The binder covers a mostly helical face of arsenate reductase from an unclassified Psychromonas. A hydrophobic patch there runs into a stretch of polar and charged side chains. All structures here are models, and the binding outcomes are predicted from them rather than measured.

Target: MSRSSSLNVLFLCTGNSCRSQMAEGFANELKIPNVNFFSAGTEPQELNEIAVSVMQEVEIDISKHRSKTPLELGDIKFDFVFTVCDSANKACPAYFNDSTVICHLFDDPPFMAKGLNDTQDIMNCYRYVRDEIGVWIVALSNSILSENQRVLSQS

Starting binder, 79 residues: MKYLEKVKLVVSLTEKEAEELRDKLRKEIGATPYDSYSTTMNRIRKVKDKIMAIILQILILLNIQDKYEEEERRKRNGQ

Predicted starting complex, target first:
Amino acid sequence: MSRSSSLNVLFLCTGNSCRSQMAEGFANELKIPNVNFFSAGTEPQELNEIAVSVMQEVEIDISKHRSKTPLELGDIKFDFVFTVCDSANKACPAYFNDSTVICHLFDDPPFMAKGLNDTQDIMNCYRYVRDEIGVWIVALSNSILSENQRVLSQS
Amino acid sequence: MKYLEKVKLVVSLTEKEAEELRDKLRKEIGATPYDSYSTTMNRIRKVKDKIMAIILQILILLNIQDKYEEEERRKRNGQ
């Protein structure tokens, strides 16, 4: 049986400015043992300030996060790559041949907010996607923790 | 209750438990809690997974409840 010390999990989107940053923020906050979480973008864009704001509403500080490409993360072998937008899913095979790639798409908050003028309407687009990601990350963590306990108890 | 504790709770519920909690919160909050969330409610109506839709509604209701309690606290302290 392999005694791998930790798993490396990547959340990948296009800009790495919103959805993948929220996912990383939630995942890090859960403090799951023996799992390292990262995020990246295929075409990095500046960290979205509204995404920072809605995450701060739930007491998760992502303001120090930076948008970056997968190459900027260095020589990390990812066990799992979650593509959270469609364009990242199309680009993923070129970077991650040896990883388990799973698609779990979310709507794009900037696009959802396009044309809206009211601050609360705009914020609600981001809150909606934030909550979907939060639910997803908690469910994912339950699966990871359950699998780790099952493996450890088979000594 | 912290946000991730709320999410952990609602993720653990069966569909029936989630429906009961949502209905209880709607009754306790009163009034029309969704007025400022009309666009969000339209998106939730399109969610195909019933339990996910209910979970998202519960998170909104819990946030509204927290805001009511916070505002009540400020009114007492602002005298």
């Amino acid at each position: 049986m392999s005694r791998s010390s930790s798993l490396n999990v990547l959340f990948l989107c296009t800009g790495n400015s919103c959805r993948s940053q929220m996912a990383e923020g939630f995942a890090n906050e859960l403090k799951i043992p023996n799992v390292n979480f990262f995020s990246a973008g295929t075409e990095p864009q500046e960290l979205n300030e509204i995404a920072v704001s809605v995450m701060q509403e739930v007491e998760i500080d992502i303001s120090k996060h930076r948008s970056k490409t997968p190459l900027e993360l260095g020589d990390i072998k990812f066990d799992f790559v979650f593509t959270v937008c469609d364009s990242a899913n199309k680009a993923c095979p070129a970077y991650f041949n040896d990883s388990t790639v799973i698609c779990h798409l979310f709507d794009d908050p900037p696009f959802m907010a396009k044309g809206l003028n009211d601050t609360q309407d705009i914020m609600n687009c981001y809150r909606y996607v934030r909550d979907e990601i939060g639910v997803w990350i908690v469910a994912l963590s339950n699966s990871i923790l359950s699998e780790n306990q099952r493996v450890l108890s088979q000594s | 209750m912290k946000y991730l504790e709320k999410v952990k709770l609602v993720v653990s519920l069966t569909e029936k438990e989630a429906e009961e909690l949502r209905d209880k919160l709607r009754k306790e909050i009163g009034a029309t809690p969704y007025d400022s969330y009309s666009t969000t409610m339209n998106r939730i109506r399109k969610v195909k997974d019933k339990i996910m839709a209910i979970i998202l509604q519960i998170l909104i209701l819990l946030n509204i409840q927290d805001k009511y309690e916070e505002e009540e606290r400020r009114k007492r302290n602002g005298q």

The binder's first helix lies on the target's Phe26, Leu30, Val135 and Val138, while its third and fourth gather around the target's Tyr128. Each variant is built from and compared with the best design so far, the template.

Is L25F/A31S a gain, a loss or neutral for binding? A predicted loss. Binder position 25, in the second helix, and position 31, in a loop, have no steady hold on the target before or after, so contacts do not explain it.

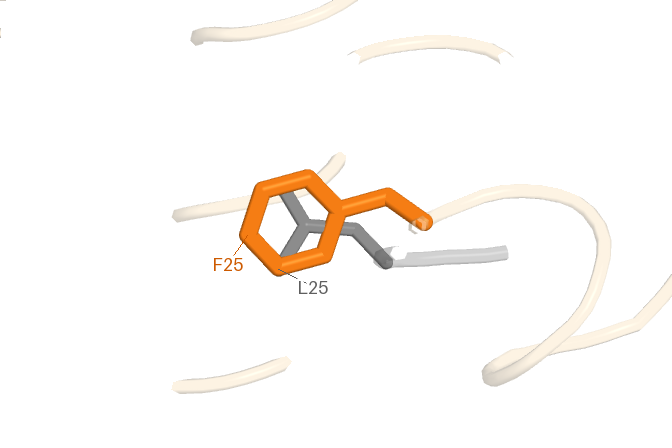
L25F with no target residue near enough to draw; close-ups show old side chains gray, new ones orange and target residues blue. These views use one predicted model apiece and draw its polar contacts as dashes; a bond that most other predictions lack is treated as absent in the text.

After I51E/M52L, does binding go down? No, it is predicted to go up. Both edits are in the fourth helix. Position 51 stays off the target, and Leu52 gives up methionine's contact with the target's Val135. The binder shifts, however: its Tyr37 now packs against the target's Tyr128 and hydrogen-bonds to that residue's backbone, while its Met41 meets the target's Asn124. The new seating may outweigh the contacts lost. This becomes the template.

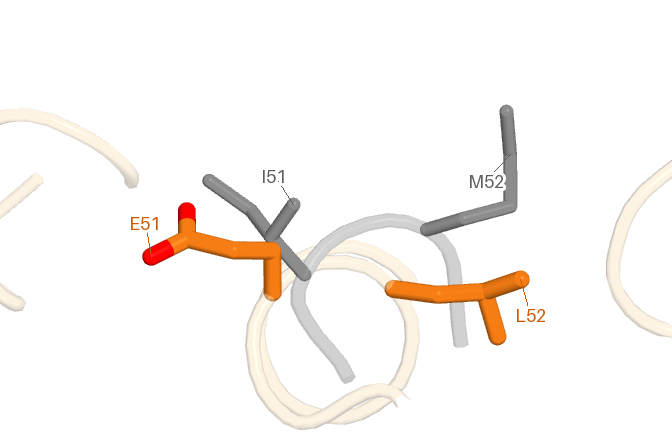
I51E/M52L, the old binder overlaid on the new pose, with no target residue nearby.

Is Y3I/Y37L/M41Q harmful or helpful? Very harmful, the models suggest, and no reliable placement emerges. In the template, Tyr3 rests on the target's Phe26 and Val58 and hydrogen-bonds to its Asp131. Replacing both tyrosines removes two rings and two hydroxyls, while glutamine makes Met41's position more polar. Any of these could matter.

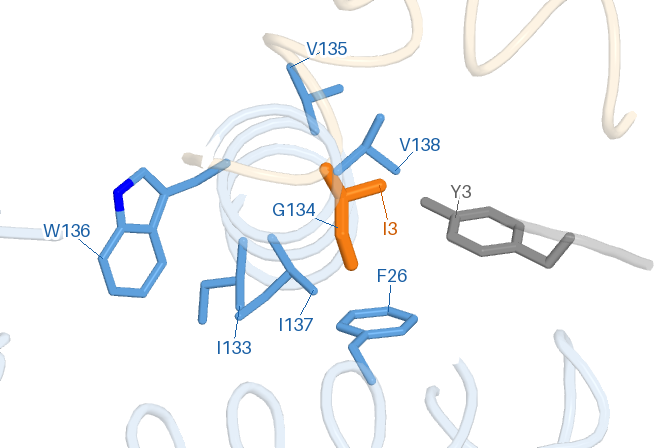
Y3I overlaid on the template's pose, near the target's Phe26, Val135 and Val138.

Suppose the template acquires L4F/L62W: which way does binding move? Most likely far downward, with the pose left uncertain. Leu4 fits against the target's Phe26, Glu29 and Leu30, and Leu62 against its Val135. The replacements are still hydrophobic, but perhaps too bulky.

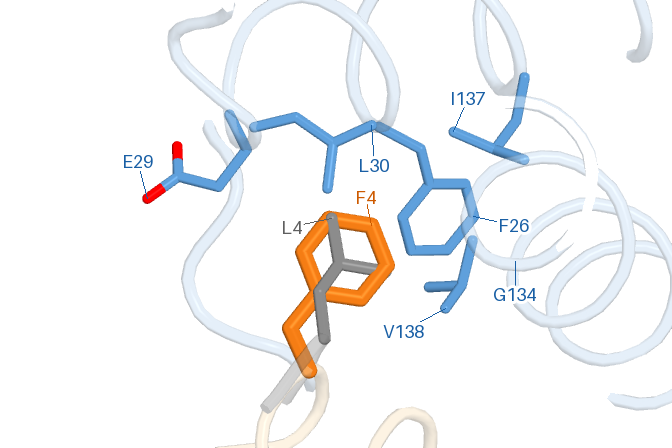
L4F beside the target's Phe26, Glu29 and Leu30.

How should we label Y37I/R45A? As a predicted loss. In the third helix, Ile37 keeps none of tyrosine's contacts with the target's Asn124 and Tyr128. Ala45 escapes the like charge of the target's Arg127, but forfeits arginine's hydrogen bond to its Gln120. Shorter side chains apparently surrender more than they relieve.

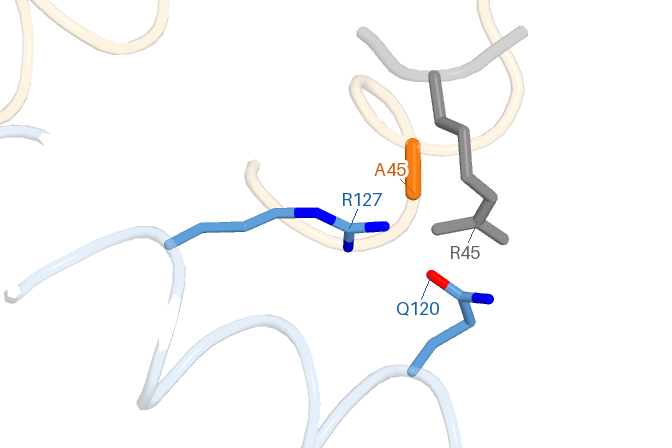
R45A with the target's Gln120 and Arg127.

Does binding fall with V7S/Q57E/L61V? Yes, it is expected to. Val7 packs on the target's Val135 and Val138, whereas polar Ser7 only grazes Val138. Glu57 gains a salt bridge to the target's Arg130, but also sits near its negative Asp131. Val61 keeps leucine's partners. A new salt bridge evidently need not mean a better design.

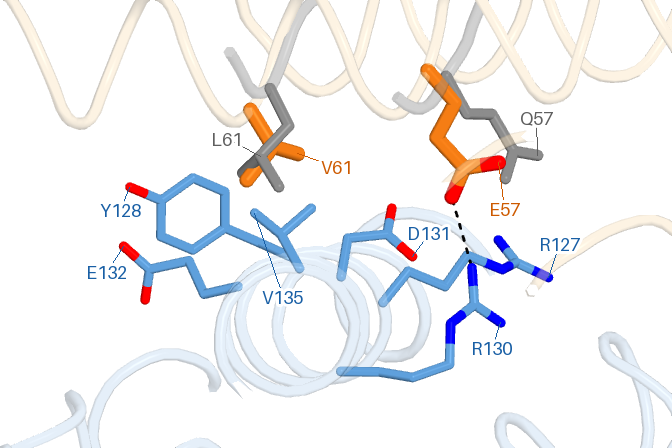
Q57E/L61V near the target's Tyr128, Arg130, Asp131 and Glu132.

Does Y3E/L61A help or harm the complex? The prediction is severe harm, without a trustworthy pose. Glu3 would put a negative charge where tyrosine bonds to the target's Asp131. Ala61 would strip most of a side chain lying across the target's Tyr128, Asp131 and Glu132. Both are plausible costs.

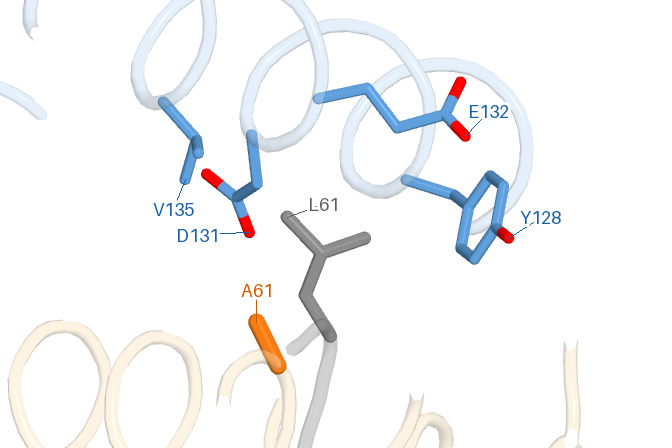
L61A overlaid on the template's pose, with the target's Tyr128, Asp131 and Glu132.

Where would S38A/R45K/L61F take binding? Downward, most likely. Phe61 extends leucine's contacts to the target's Val135, but Ala38 loses serine's backbone hydrogen bond with the target's Asn124, and Lys45 touches its Gln120 without arginine's hydrogen bond. Extra packing seems not to repay those losses.

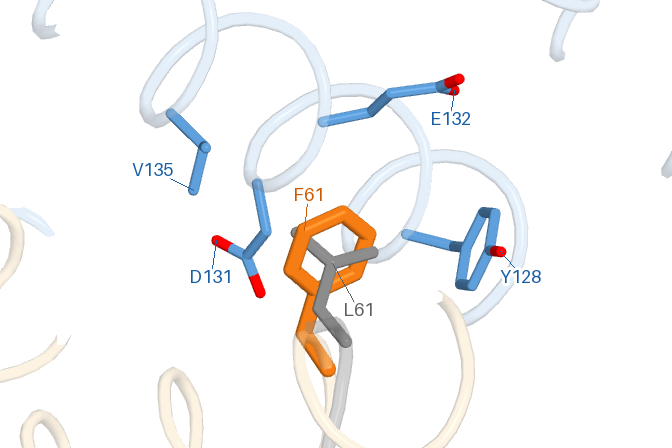
L61F among the target's Tyr128, Asp131, Glu132 and Val135.

Gain, loss or neutral for Y37I/S38N/L62F? A large computed loss. Asn38 retains the backbone bond with the target's Asn124, and Phe62, like leucine, touches its Val135. Ile37 reaches the target's Tyr128 this time, but cannot supply tyrosine's hydrogen bond, making it a likely contributor.

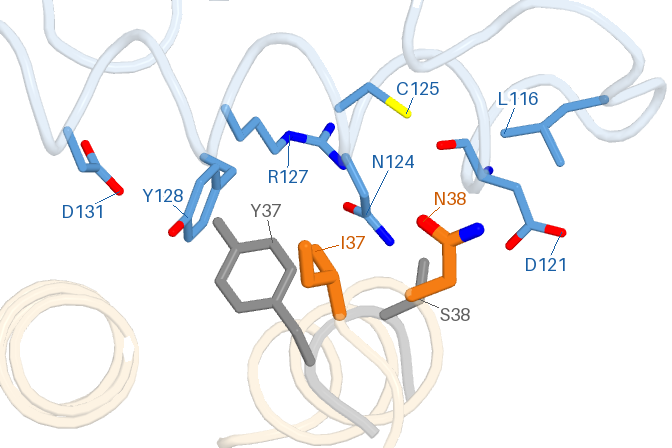
Y37I/S38N near the target's Asp121, Asn124 and Tyr128.

Is binding lower after I58V/Q65Y? Yes, much lower in the prediction. In the fourth helix, position 58 skims the target's Val135 either way, and Tyr65 loses glutamine's faint contact with its Glu132 and Val135. The larger change is elsewhere: binder Tyr37 loses its bond to the target's Tyr128, and both Tyr37 and Met41 leave its Asn124. That may account for the drop.

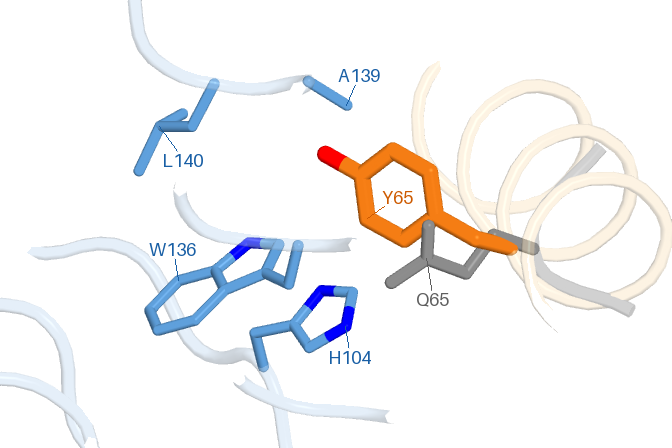
Q65Y, the old binder overlaid on the new pose, near the target's His104, Trp136 and Ala139.

Would V7Y/Q57E/Q65H be helpful or harmful? Very harmful, by prediction, with no dependable placement. Gln57 and Gln65 only brush the target, but Val7 nestles against its Val135 and Val138, where a tyrosine may not fit. The charge of Glu57 near the target's Asp131 could also hurt.

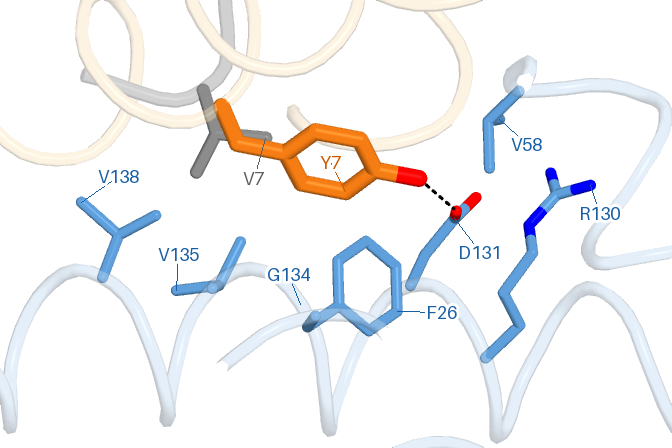
V7Y near the target's Phe26, Val135 and Val138.

If the template takes M41E/E69K, which way does binding go? Probably steeply down. Glutamate might seem a good match for the target's Arg127, which Met41 packs against, yet Glu41 forms no salt bridge and keeps only the target's Asn124. Position 69 stays out of contact. Binder Tyr37 again loses its hydrogen bond, suggesting a disturbed third helix.

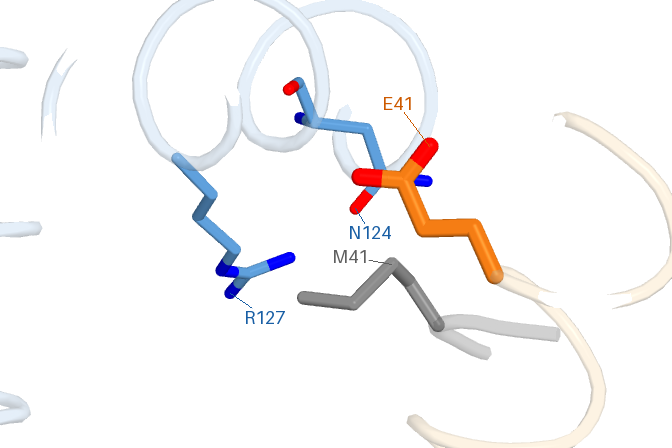
M41E with the target's Asn124 and Arg127.

Which label fits E20K/I29T? A predicted gain. Both positions lie in the binder's second helix, and neither engages the target before or after. Binder Gln57 gains a hydrogen bond to the target's Arg130, but the contacts do not show how these edits bring that about. This is the new template.

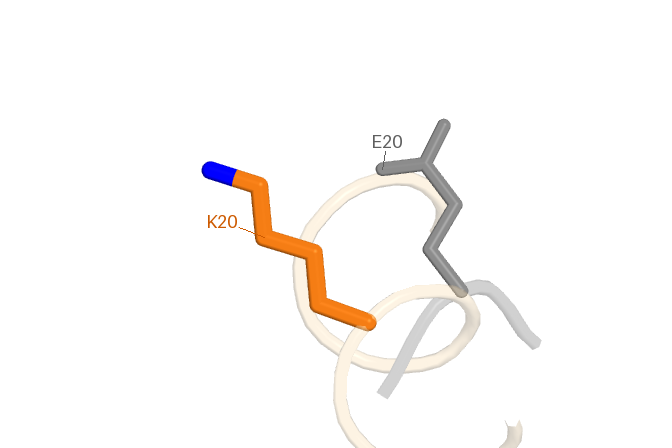
E20K, with no target residue close enough to draw.

Does L61E/L62Y lower binding? Yes, sharply, according to the model. Tyr62 keeps leucine's contact with the target's Val135. Glu61 still touches the target's Tyr128, but stops packing on its Asp131 and Glu132 and brings a like charge near the latter. Repulsion is a reasonable suspect, and binder Tyr37 also loses its hydrogen bond.

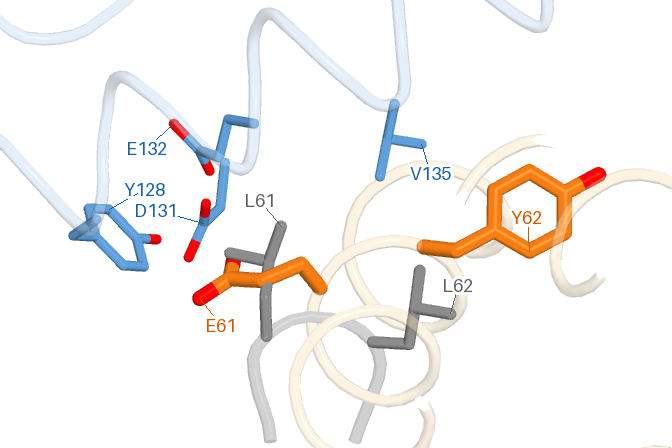
L61E/L62Y beside the target's Tyr128, Asp131, Glu132 and Val135.

Harmful or helpful, Y37D/Q65N? Strongly harmful, as computed. Short, charged Asp37 loses all of tyrosine's contacts with the target's Asn124 and Tyr128, and binder Ser38 loses its hydrogen bonds too. Asn65 gives up only a glancing touch, so position 37 is the likelier cause.

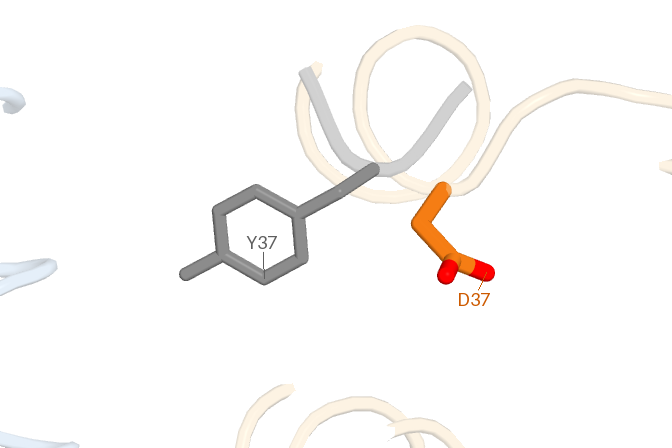
Y37D, the old binder overlaid on the new pose, with no target residue nearby.

And if the template acquires Q65Y/D66I/E69K, where does binding head? Upward, most likely. Tyr65 packs on the target's Val135, which glutamine only brushed, and binder Val11 gains the target's Val138. Positions 66 and 69 make no steady contact, though losing two acids may suit the target's nearby Asp131 and Glu132. Q65Y and E69K each appeared in a poorer variant, so context seems to matter and no single edit earns the credit. All three are kept.

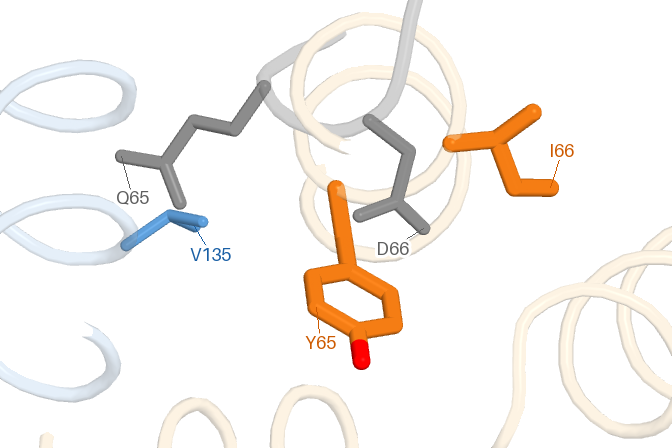
Q65Y/D66I, the old binder overlaid on the new pose, with the target's Val135.

The best design therefore combines I51E/M52L, E20K/I29T and Q65Y/D66I/E69K. It is predicted to bind far better than the start, with a confidently modeled interface.

Its sequence: MKYLEKVKLVVSLTEKEAEKLRDKLRKETGATPYDSYSTTMNRIRKVKDKELAIILQILILLNIYIKYKEEERRKRNGQ

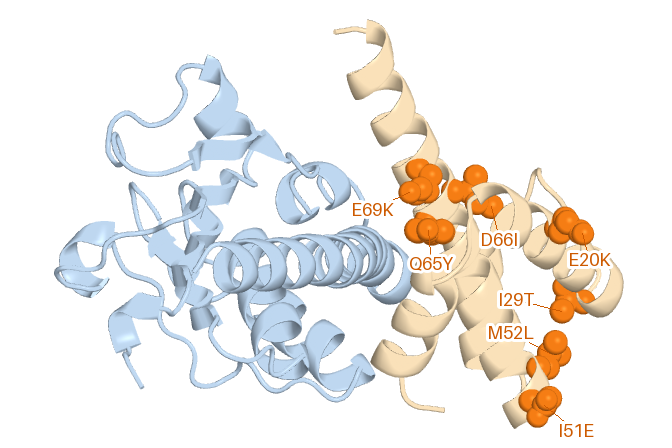
The final complex, target pale blue and binder pale orange, with side chains that differ from the start as orange spheres.

What does this target want? Edits always came in groups, so each preference is an inference. In the binder's first helix, the predictions favor Tyr3, packing on the target's Phe26 and bonding to its Asp131, and modest hydrophobic side chains at 4, 7 and 11 against the target's Leu30, Val135 and Val138.

In the third helix they favor Tyr37, whose ring and hydroxyl engage the target's Arg127, Tyr128 and Asp131; every variant replacing it fares worse. Beside it, Met41 supplies flexible packing, Ser38 and Asn42 hydrogen-bond to the target's Asn124, and Arg45 to its Gln120.

In the fourth helix they favor hydrophobic Leu61 and Ile64 over the target's Asp131, aromatic Tyr65 and Tyr68 on its Val135 and Ala139, and positive Lys67 paired with its Glu132.

They disfavor acids at binder positions 3, 37, 41, 57 and 61, bulky rings at 4, 7 and 62, and changes that unseat Tyr37, even from a distance.